Client: The target is a bacterial toxin, and the site mixes greasy side chains with charged ones and exposed backbone. How does an antibody cover the first kind while satisfying the polar groups around them?

The target sequence is: MKTIVWDNEKNLKLKAERGVSFEDVLFHIMRGDILDLLGHPGKKHKHQQLMVVRINDYAYLVPFVETENEILLKTIIPSRKATKNYLSEDE

The starting antibody Fv is: VH: QVQLQESGPGLVKPSQTLSLTCSFSGFSLSSSGIAVGWIRQPSGKGLEWLAHIHPDDDKNYNPSLKSRLTISKDTSKNQVSLKITSVTAADTAVYFCARKSLIFHGFDSWGQGTLVTVSS VL: DIQMTQSTSSLSASVGDRVTITCRASQSLGFKLNWYQQKPGKAVKLLIYWGYMRDSGVPSRFSGSGSGTDYTLTISSLQQEDFATYFCQQSKSSVPTFGQGTKLEIK

Here is the predicted structure of the unmutated complex.
């Protein structure tokens, strides 16, 4: 089973600056709140992959790098565009 | 090494209750990120999910079979059990125990299966 | 429930061939599709998760693709050990459902 990992120092910064953590991302991944995966087919961008994750009715872009046994989360980016594109079914 | 092993009665008579036990090693159902469940395969047919159970004792059942299914766990013994009441010939299948990953919501480790035949 | 259909129940190919196995869903899944390999009398093995991600230890000749309702598993150069039945499974709903399987027979 692949494990999800992250840099603890980056996580502390995200909590302080954006009020969101990699623990929040992991919790929502496990709840099935990955809305889409982006960037995966490009050969020249082998490690440029993004999850679109729903957290509290908002969409976040979560860049990640995959290895044989790990999925390394890089950062968490709140996205108004992704929120509109993926969560607009409120209409 | 992750391993799962099914154990069951082999033969069950119609109208009886089928009881299955999954014993596993190499992981514990005390931590988050996984669940353990049951999938069956009738002879020459596809796979049918039955139920799974989470570390916090949350349970999910196949809605078409829910009234006949009971899943339970014994975390200290690394065991998960399934009961199917009021069996008929339609319940004849190979029964698999499998670990579900909550990261991708699929089954990343399976037992080899145990055949259960329902016959008079 | 989301119905999964593998319209081809069996196919034959030779070692070295490129093989595609198809799967169709009754509604859009996005990336939420997994692929499995089953050999007779053996435990089922996960091959592909999230539509295209290979599980640990899966050879690079296996790849997944597709979107919406139509998905494919491709084996780029068939090996003798790839003789098996292949199942798709959707992970979009809380009720996992599987395709009927495609049996790959090696000539």
């Amino acid at each position: 089973m692949k494990t999800i990992v992250w840099d603890n120092e980056k996580n502390l910064k995200l909590k302080a600056e954006r009020g969101v953590s990699f623990e929040d991302v992991l919790f929502h991944i496990m709840r099935g709140d990955i809305l889409d995966l982006l960037g995966h087919p490009g050969k020249k961008h082998k490690h440029q992959q993004l999850m679109v994750v729903r957290i509290n009715d908002y969409a976040y872009l979560v860049p990640f790098v995959e290895t044989e046994n790990e999925i390394l989360l890089k950062t968490i980016i709140p996205s108004r565009k992704a929120t509109k594109n993926y969560l607009s079914e409120d209409e | 090494q992750v391993q799962l092993q099914e154990s069951g009665p082999g033969l069950v008579k119609p109208s009886q209750t089928l009881s299955l036990t999954c014993s596993f090693s190499g992981f514990s159902l005390s931590s988050s990120g996984i669940a353990v469940g049951w999938i069956r395969q009738p002879s020459g047919k596809g796979l049918e999910w039955l139920a799974h159970i989470h570390p916090d004792d949350d349970k999910n059942y196949n809605p078409s079979l829910k009234s006949r299914l009971t899943i339970s766990k014994d975390t200290s013994k690394n065991q998960v059990s399934l009961k199917i009441t009021s069996v008929t010939a339609a319940d004849t299948a190979v029964y698999f125990c499998a670990r579900k990953s909550l990261i991708f919501h699929g089954f990343d480790s399976w037992g080899q299966g145990t055949l259960v035949t329902v016959s008079s | 429930d989301i119905q999964m259909t593998q319209s081809t129940s069996s196919l034959s190919a030779s070692v070295g061939d490129r093989v595609t196995i198809t799967c169709r869903a009754s509604q859009s899944l996005g990336f939420k599709l997994n692929w499995y390999q089953q050999k007779p009398g053996k435990a089922v093995k996960l091959l592909i998760y999230w539509g295209y991600m290979r599980d640990s230890g899966v050879p690079s000749r296996f790849s997944g693709s597709g979107s919406g309702t139509d998905y494919t598993l491709t084996i780029s150069s068939l090996q003798q050990e790839d003789f098996a039945t292949y199942f798709c499974q959707q992970s979009k709903s809380s009720v996992p459902t599987f395709g009927q399987g495609t049996k790959l027979e090696i000539k």

Consultant: We can work through that edit by edit. Every structure and binding outcome here is predicted, and none is measured. HC and LC mark the antibody's heavy and light chains, and numbering runs sequentially along each chain shown.

Client: Take LC F31->L. The phenylalanine, in CDR-L1, rests against target I34, D36 and L37.

Consultant: The design ranks about level with the start, which stays the best design so far. Leucine keeps those neighbours and also reaches target L35, suggesting that a hydrophobic side chain can serve here without a ring.

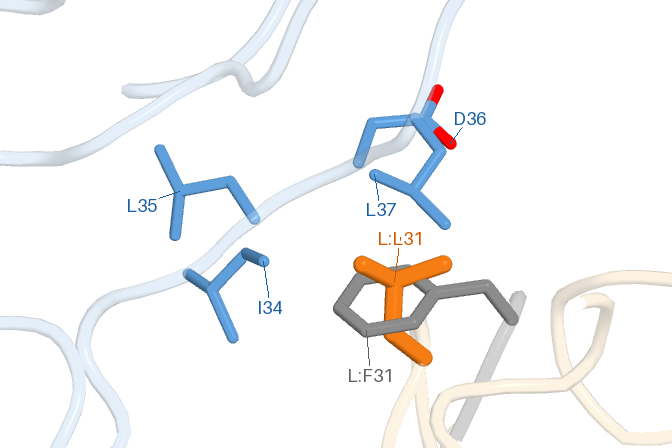
LC F31->L, with the old side chain gray, the new one orange, and target I34, L35, D36 and L37 blue. In every panel, a dashed line is a polar contact in that particular model; a bond that most other predictions lack is treated as absent in the text.

Client: What about LC F31->Y with LC R54->S? The phenylalanine covers that same patch, and the arginine's backbone hydrogen-bonds to target K2.

Consultant: This design is predicted to bind worse. Tyrosine keeps the packing and adds a hydrogen bond to the backbone of target I34, while serine preserves the backbone bond to target K2. The contacts don't explain the drop, and neither edit can be singled out.

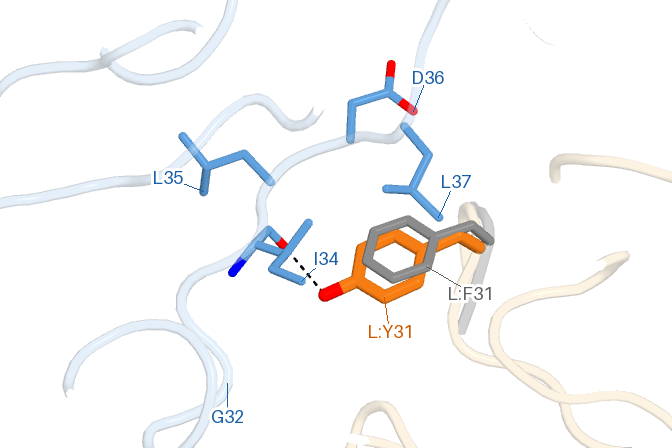
LC F31->Y beside target G32, I34, L35, D36 and L37.

Client: And HC H105->Q with LC R54->L? The histidine, in CDR-H3, bonds to the backbone of target M30, and the arginine has its link to target K2.

Consultant: Predicted binding is essentially unchanged, so neither edit is kept. Glutamine only grazes target M30 and G32. Leucine retains the bond to target K2, presumably because a main-chain bond needs no particular side chain.

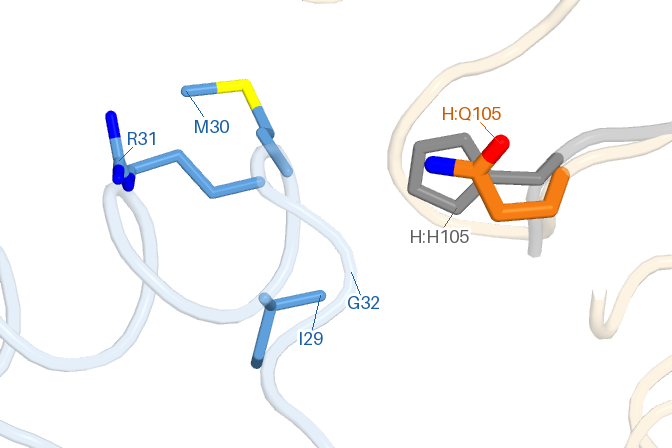
HC H105->Q beside target I29, M30, R31 and G32.

Client: Suppose we pair LC Y49->N with LC S56->Y. The framework tyrosine lies against target K2 and bonds to target E66. The CDR-L2 serine bonds to target N69 and the backbone of target E68.

Consultant: That is expected to be a far weaker binder. No reliable bound arrangement emerges, so there are no new contacts to read. Asparagine may be too short to replace the tyrosine, or the new ring may crowd the target loop.

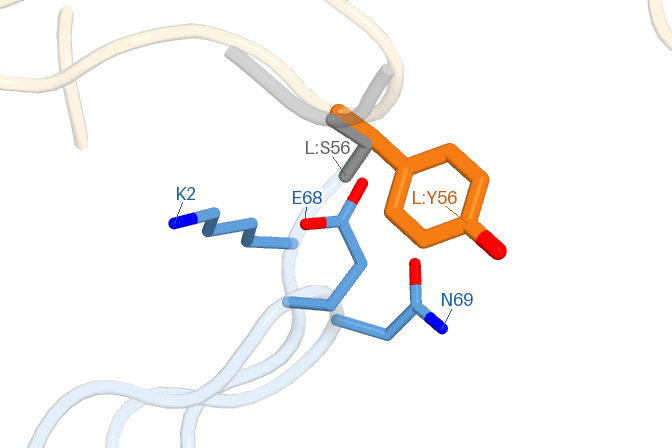
LC S56->Y, laid onto the earlier design's pose, with target K2, E68 and N69.

Client: How about HC S101->N with LC M53->K? The CDR-H3 serine just brushes target M1, and the CDR-L2 methionine leans on target E66.

Consultant: It ranks higher and becomes the best design so far, so both edits carry forward. Lysine still lies against target E66, now forming a salt bridge with it and a hydrogen bond to target Q49. Asparagine lightly touches target M1 and K2, and HC I103 picks up target K2 and T3, although LC W50 and Y52 shed some packing. Charge pairing is a plausible reason for the gain, but the two edits arrive together.

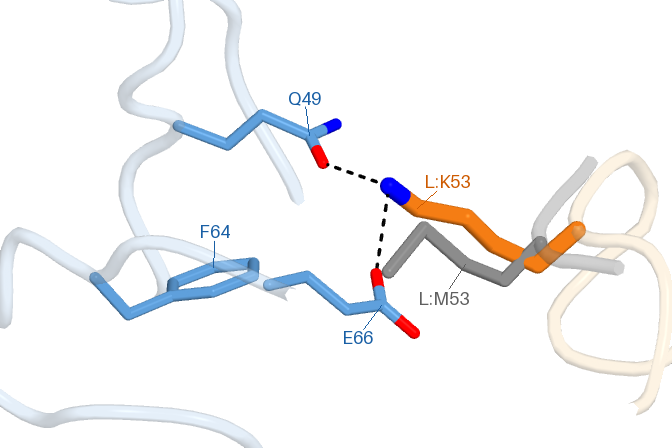
LC M53->K beside target Q49, F64 and E66.

Client: What does HC D58->E do on that background? This CDR-H2 aspartate has no lasting contact with the target.

Consultant: The ranking hardly moves, and aspartate stays. Glutamate offers the same charge with more reach, but it finds no steady partner either.

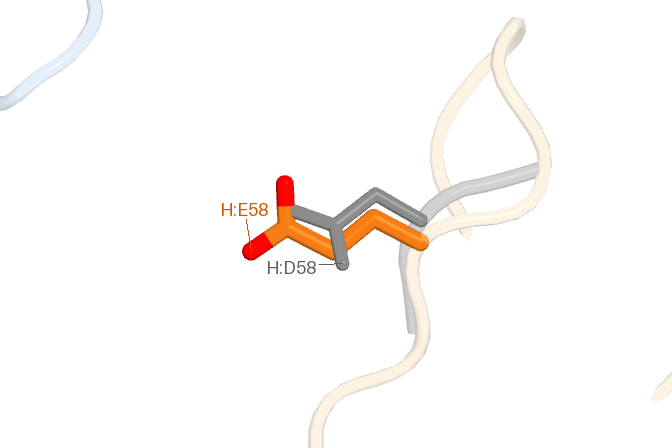
HC D58->E, with no target residue close enough to draw.

Client: Consider LC K32->V with LC W50->V. The CDR-L1 lysine bonds to the backbone of target G32 and I34. The CDR-L2 tryptophan sits against target I34, L37, F64 and I71.

Consultant: The design is predicted to bind far worse, with no dependable placement on the target. Valine can neither make lysine's side-chain hydrogen bonds nor span a hydrophobic patch as tryptophan does. Either loss could be responsible.

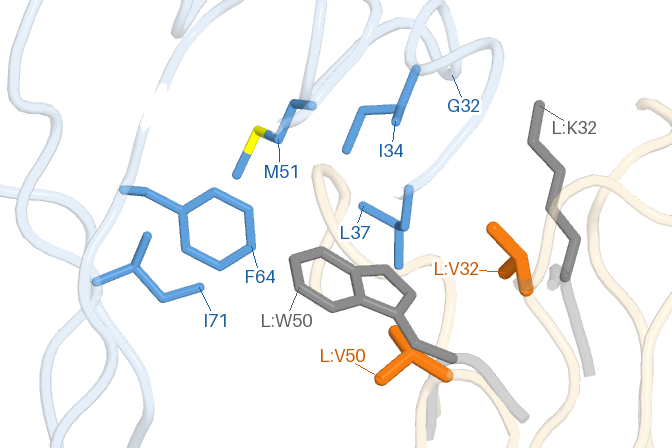
LC W50->V and LC K32->V, laid onto the earlier design's pose, with target G32, I34, L37, M51, F64 and I71.

Client: And LC F31->N with LC W50->A? Both rings touch target I34 and L37, with the phenylalanine also on target D36 and the tryptophan on target F64 and I71.

Consultant: This one ranks far lower, and its binding position is uncertain. Removing both rings probably leaves too little nonpolar surface to cover the patch, though the pair doesn't reveal each edit's share.

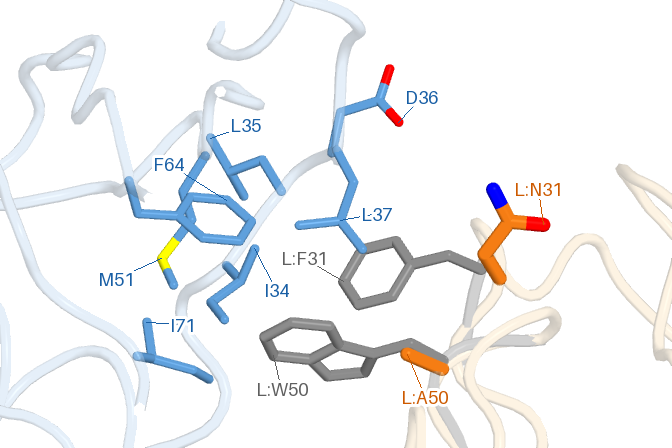
LC W50->A and LC F31->N, laid onto the earlier design's pose, with target I34, L35, D36, L37, M51, F64 and I71.

Client: What happens with LC W50->P alone, replacing the tryptophan on that same hydrophobic patch?

Consultant: We expect a far weaker binder. Proline makes no sustained target contact, and the heavy chain's contacts shift: HC F104 meets target I71, while HC H105 loses its bond to target M30. This isolates LC position 50. The missing indole surface would fit the valine and alanine designs too, although proline may also distort the loop.

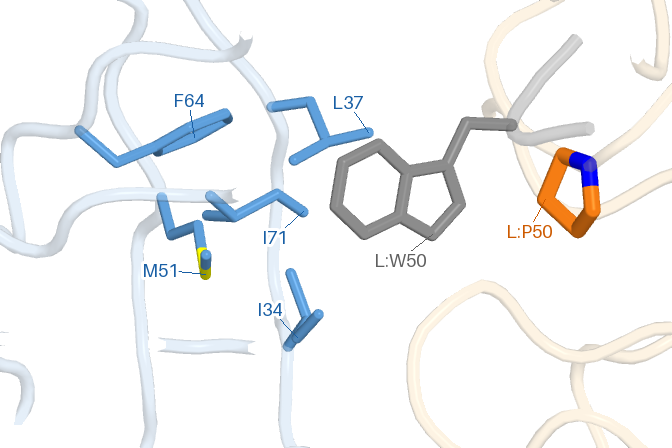
LC W50->P with target I34, L37, M51, F64 and I71.

Client: Take HC I34->L with HC D108->I. The CDR-H1 isoleucine rests on target M1, which the CDR-H3 aspartate scarcely reaches.

Consultant: The pair is predicted to bind worse. Both new side chains contact target M1, but HC R99 loses it, HC I103 leaves target K2, and LC W50 leaves target F64. Extra hydrophobic contact at the target's N-terminus may come at the cost of packing elsewhere.

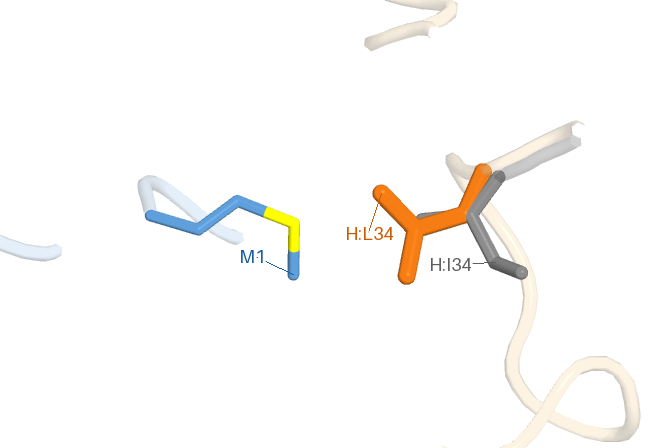
HC I34->L beside target M1.

Client: What of HC N101->S with HC H105->Q? The asparagine skims target M1 and K2. The histidine now bonds to the backbone of target I29, M30 and G32, and nestles against the latter two.

Consultant: It ranks far below the best design so far. Serine has no stable contact, and glutamine keeps only the bond to target M30. HC I103 also loses target K2 and T3. The histidine is more engaged here than at the start, which may be why glutamine is tolerated in the earlier design, but reverting HC position 101 could contribute too.

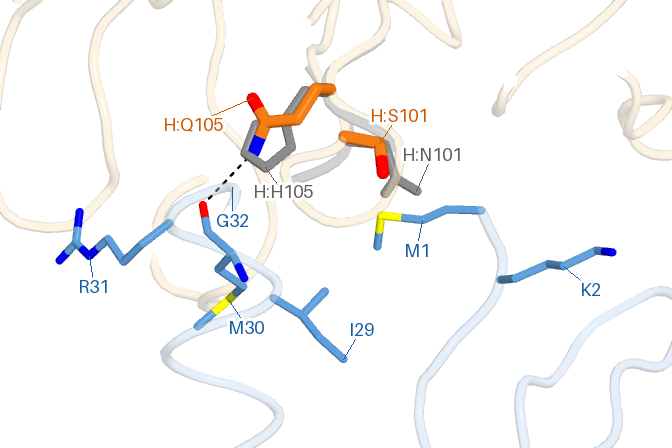
HC H105->Q and HC N101->S with target M1, K2, I29, M30, R31 and G32.

Client: Suppose HC H105->Q comes with HC N60->K instead. The histidine has those same backbone bonds, and the CDR-H2 asparagine has no regular target partner.

Consultant: That design is expected to be a weaker binder. Glutamine bonds to target M30 and rests on target G32, but the other backbone bonds go, and lysine gains no steady contact. The thinner hydrogen bonding is the likelier cause.

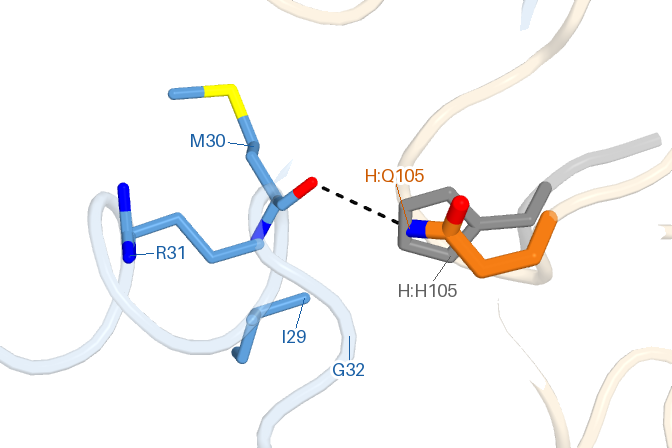
HC H105->Q with target I29, M30, R31 and G32.

Client: How does LC F31->R with LC Y49->F fare? The phenylalanine covers target I34, D36 and L37, and the tyrosine now hydrogen-bonds to target K2 and E66.

Consultant: It is predicted to bind far worse, and no convincing complex forms. Phenylalanine lacks tyrosine's hydroxyl, while arginine brings charge to a largely greasy patch, even with target D36 nearby. Either change might account for the result.

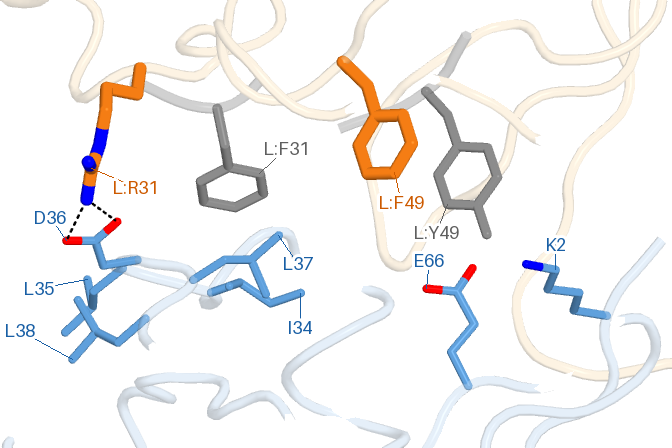
LC F31->R and LC Y49->F with target K2, I34, L35, D36, L37, L38 and E66.

Client: And HC H105->Q with LC L29->I? The histidine holds the backbone around target M30, whereas the CDR-L1 leucine makes no consistent target contact.

Consultant: This design ranks lower. Isoleucine stays out of steady contact, and glutamine again keeps just the bond to target M30 and the packing on target G32. Every glutamine design on this background falls and also loses HC I103's contacts with target K2 and T3. That points toward the shared edit, although it never appears alone.

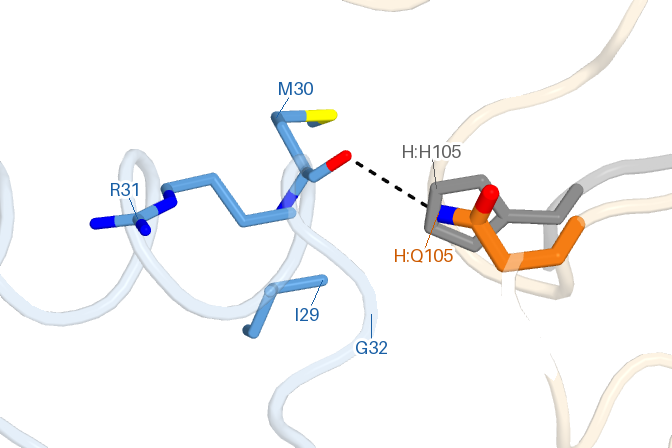
HC H105->Q near target I29, M30, R31 and G32.

Client: What about HC F104->I? This CDR-H3 phenylalanine makes only glancing contact with target K2.

Consultant: It is expected to be a stronger binder, and the edit carries forward into the new best design so far. Isoleucine settles against target K2, while neighbouring HC I103 gives up target K2 and T3. Lysine has a long hydrocarbon stem, and the smaller, branched side chain may fit along it better than a ring does.

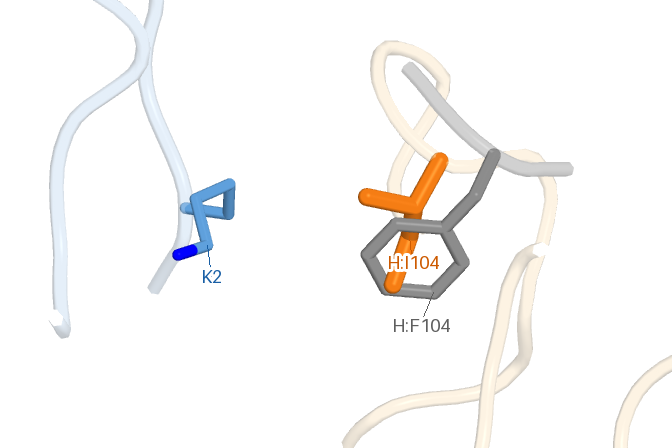
HC F104->I beside target K2.

Client: How does HC D58->E behave in this setting? The aspartate still has no persistent target contact.

Consultant: It is predicted to bind about as well, and the edit is left behind. Glutamate again finds no partner, consistent with a position outside the interface.

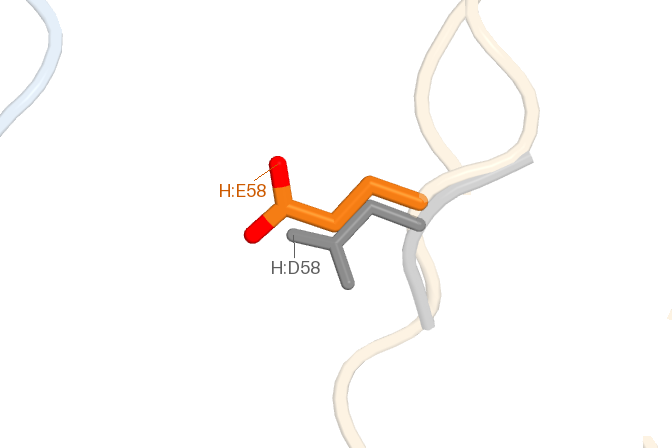
HC D58->E, with no target residue near enough to show.

Client: Consider LC Y49->R, replacing the tyrosine that hydrogen-bonds to target K2 and E66.

Consultant: The design ranks lower. Arginine forms a salt bridge with target E66 but puts its positive charge close to target K2. HC N101 and HC I104 lose their contacts with that lysine, and LC W50 loses target I71. Repulsion and the disturbed packing probably outweigh the new ion pair.

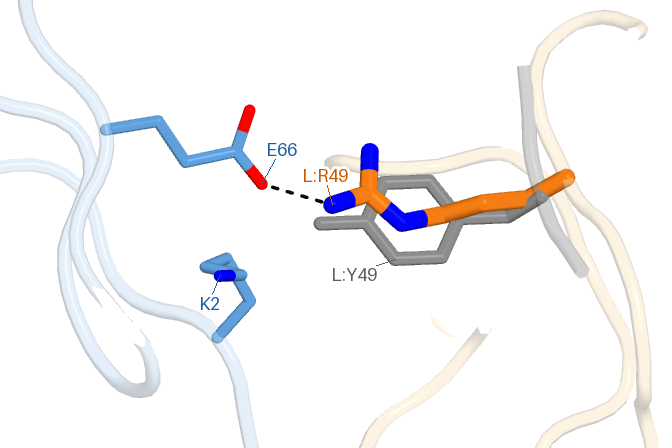
LC Y49->R beside target K2 and E66.

Client: And HC S32->I with HC D56->N? They sit in CDR-H1 and CDR-H2, and neither touches the target steadily.

Consultant: The ranking is much the same, so the best design so far stands. Isoleucine reaches target M30, while asparagine remains unengaged. An added contact does not necessarily improve predicted binding.

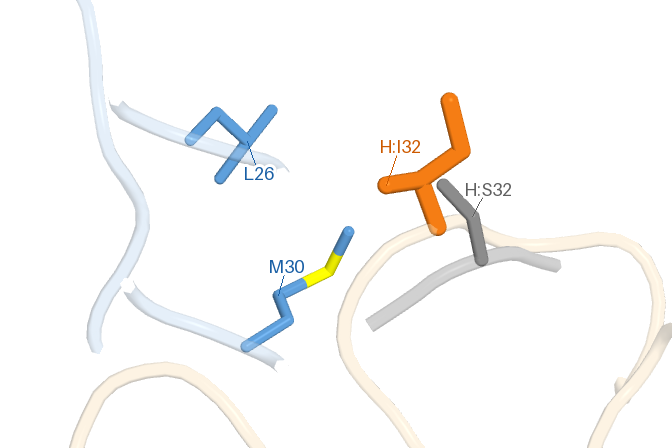
HC S32->I beside target L26 and M30.

Client: Which design comes out best overall?

Consultant: The one carrying HC S101->N, HC F104->I and LC M53->K. It is predicted to bind far better than the start, and its interface is modelled with confidence.

Its sequence is: VH: QVQLQESGPGLVKPSQTLSLTCSFSGFSLSSSGIAVGWIRQPSGKGLEWLAHIHPDDDKNYNPSLKSRLTISKDTSKNQVSLKITSVTAADTAVYFCARKNLIIHGFDSWGQGTLVTVSS VL: DIQMTQSTSSLSASVGDRVTITCRASQSLGFKLNWYQQKPGKAVKLLIYWGYKRDSGVPSRFSGSGSGTDYTLTISSLQQEDFATYFCQQSKSSVPTFGQGTKLEIK

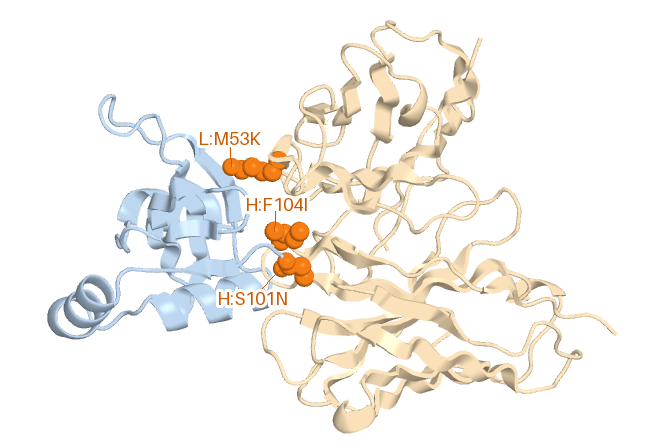
The whole final complex, with the target pale blue, the binder pale orange, and side chains that differ from the start as orange spheres.

Client: So what does this target want from a binder?

Consultant: The predictions favor a broad hydrophobic face over target I34, L37, F64 and I71, supplied by LC W50. Beside it, phenylalanine or leucine serves at LC position 31. Around target E66, they favor lysine at LC position 53 but neutral, hydrogen-bonding tyrosine at LC position 49, where target K2 is also close.

At target K2, they favor isoleucine over phenylalanine at HC position 104. HC N101 bonds to that lysine's backbone in the final model, though its benefit is not separated from that of LC K53. For the exposed target backbone from I29 to I34, they favor keeping the hydrogen-bond donors HC H105 and LC K32, on evidence from paired edits.

They argue against shrinking LC W50, placing positive charge at LC position 49, or giving up the polar contacts around the hydrophobic patch. Adding greasy contact at target M1 or M30 brings no predicted gain in these designs.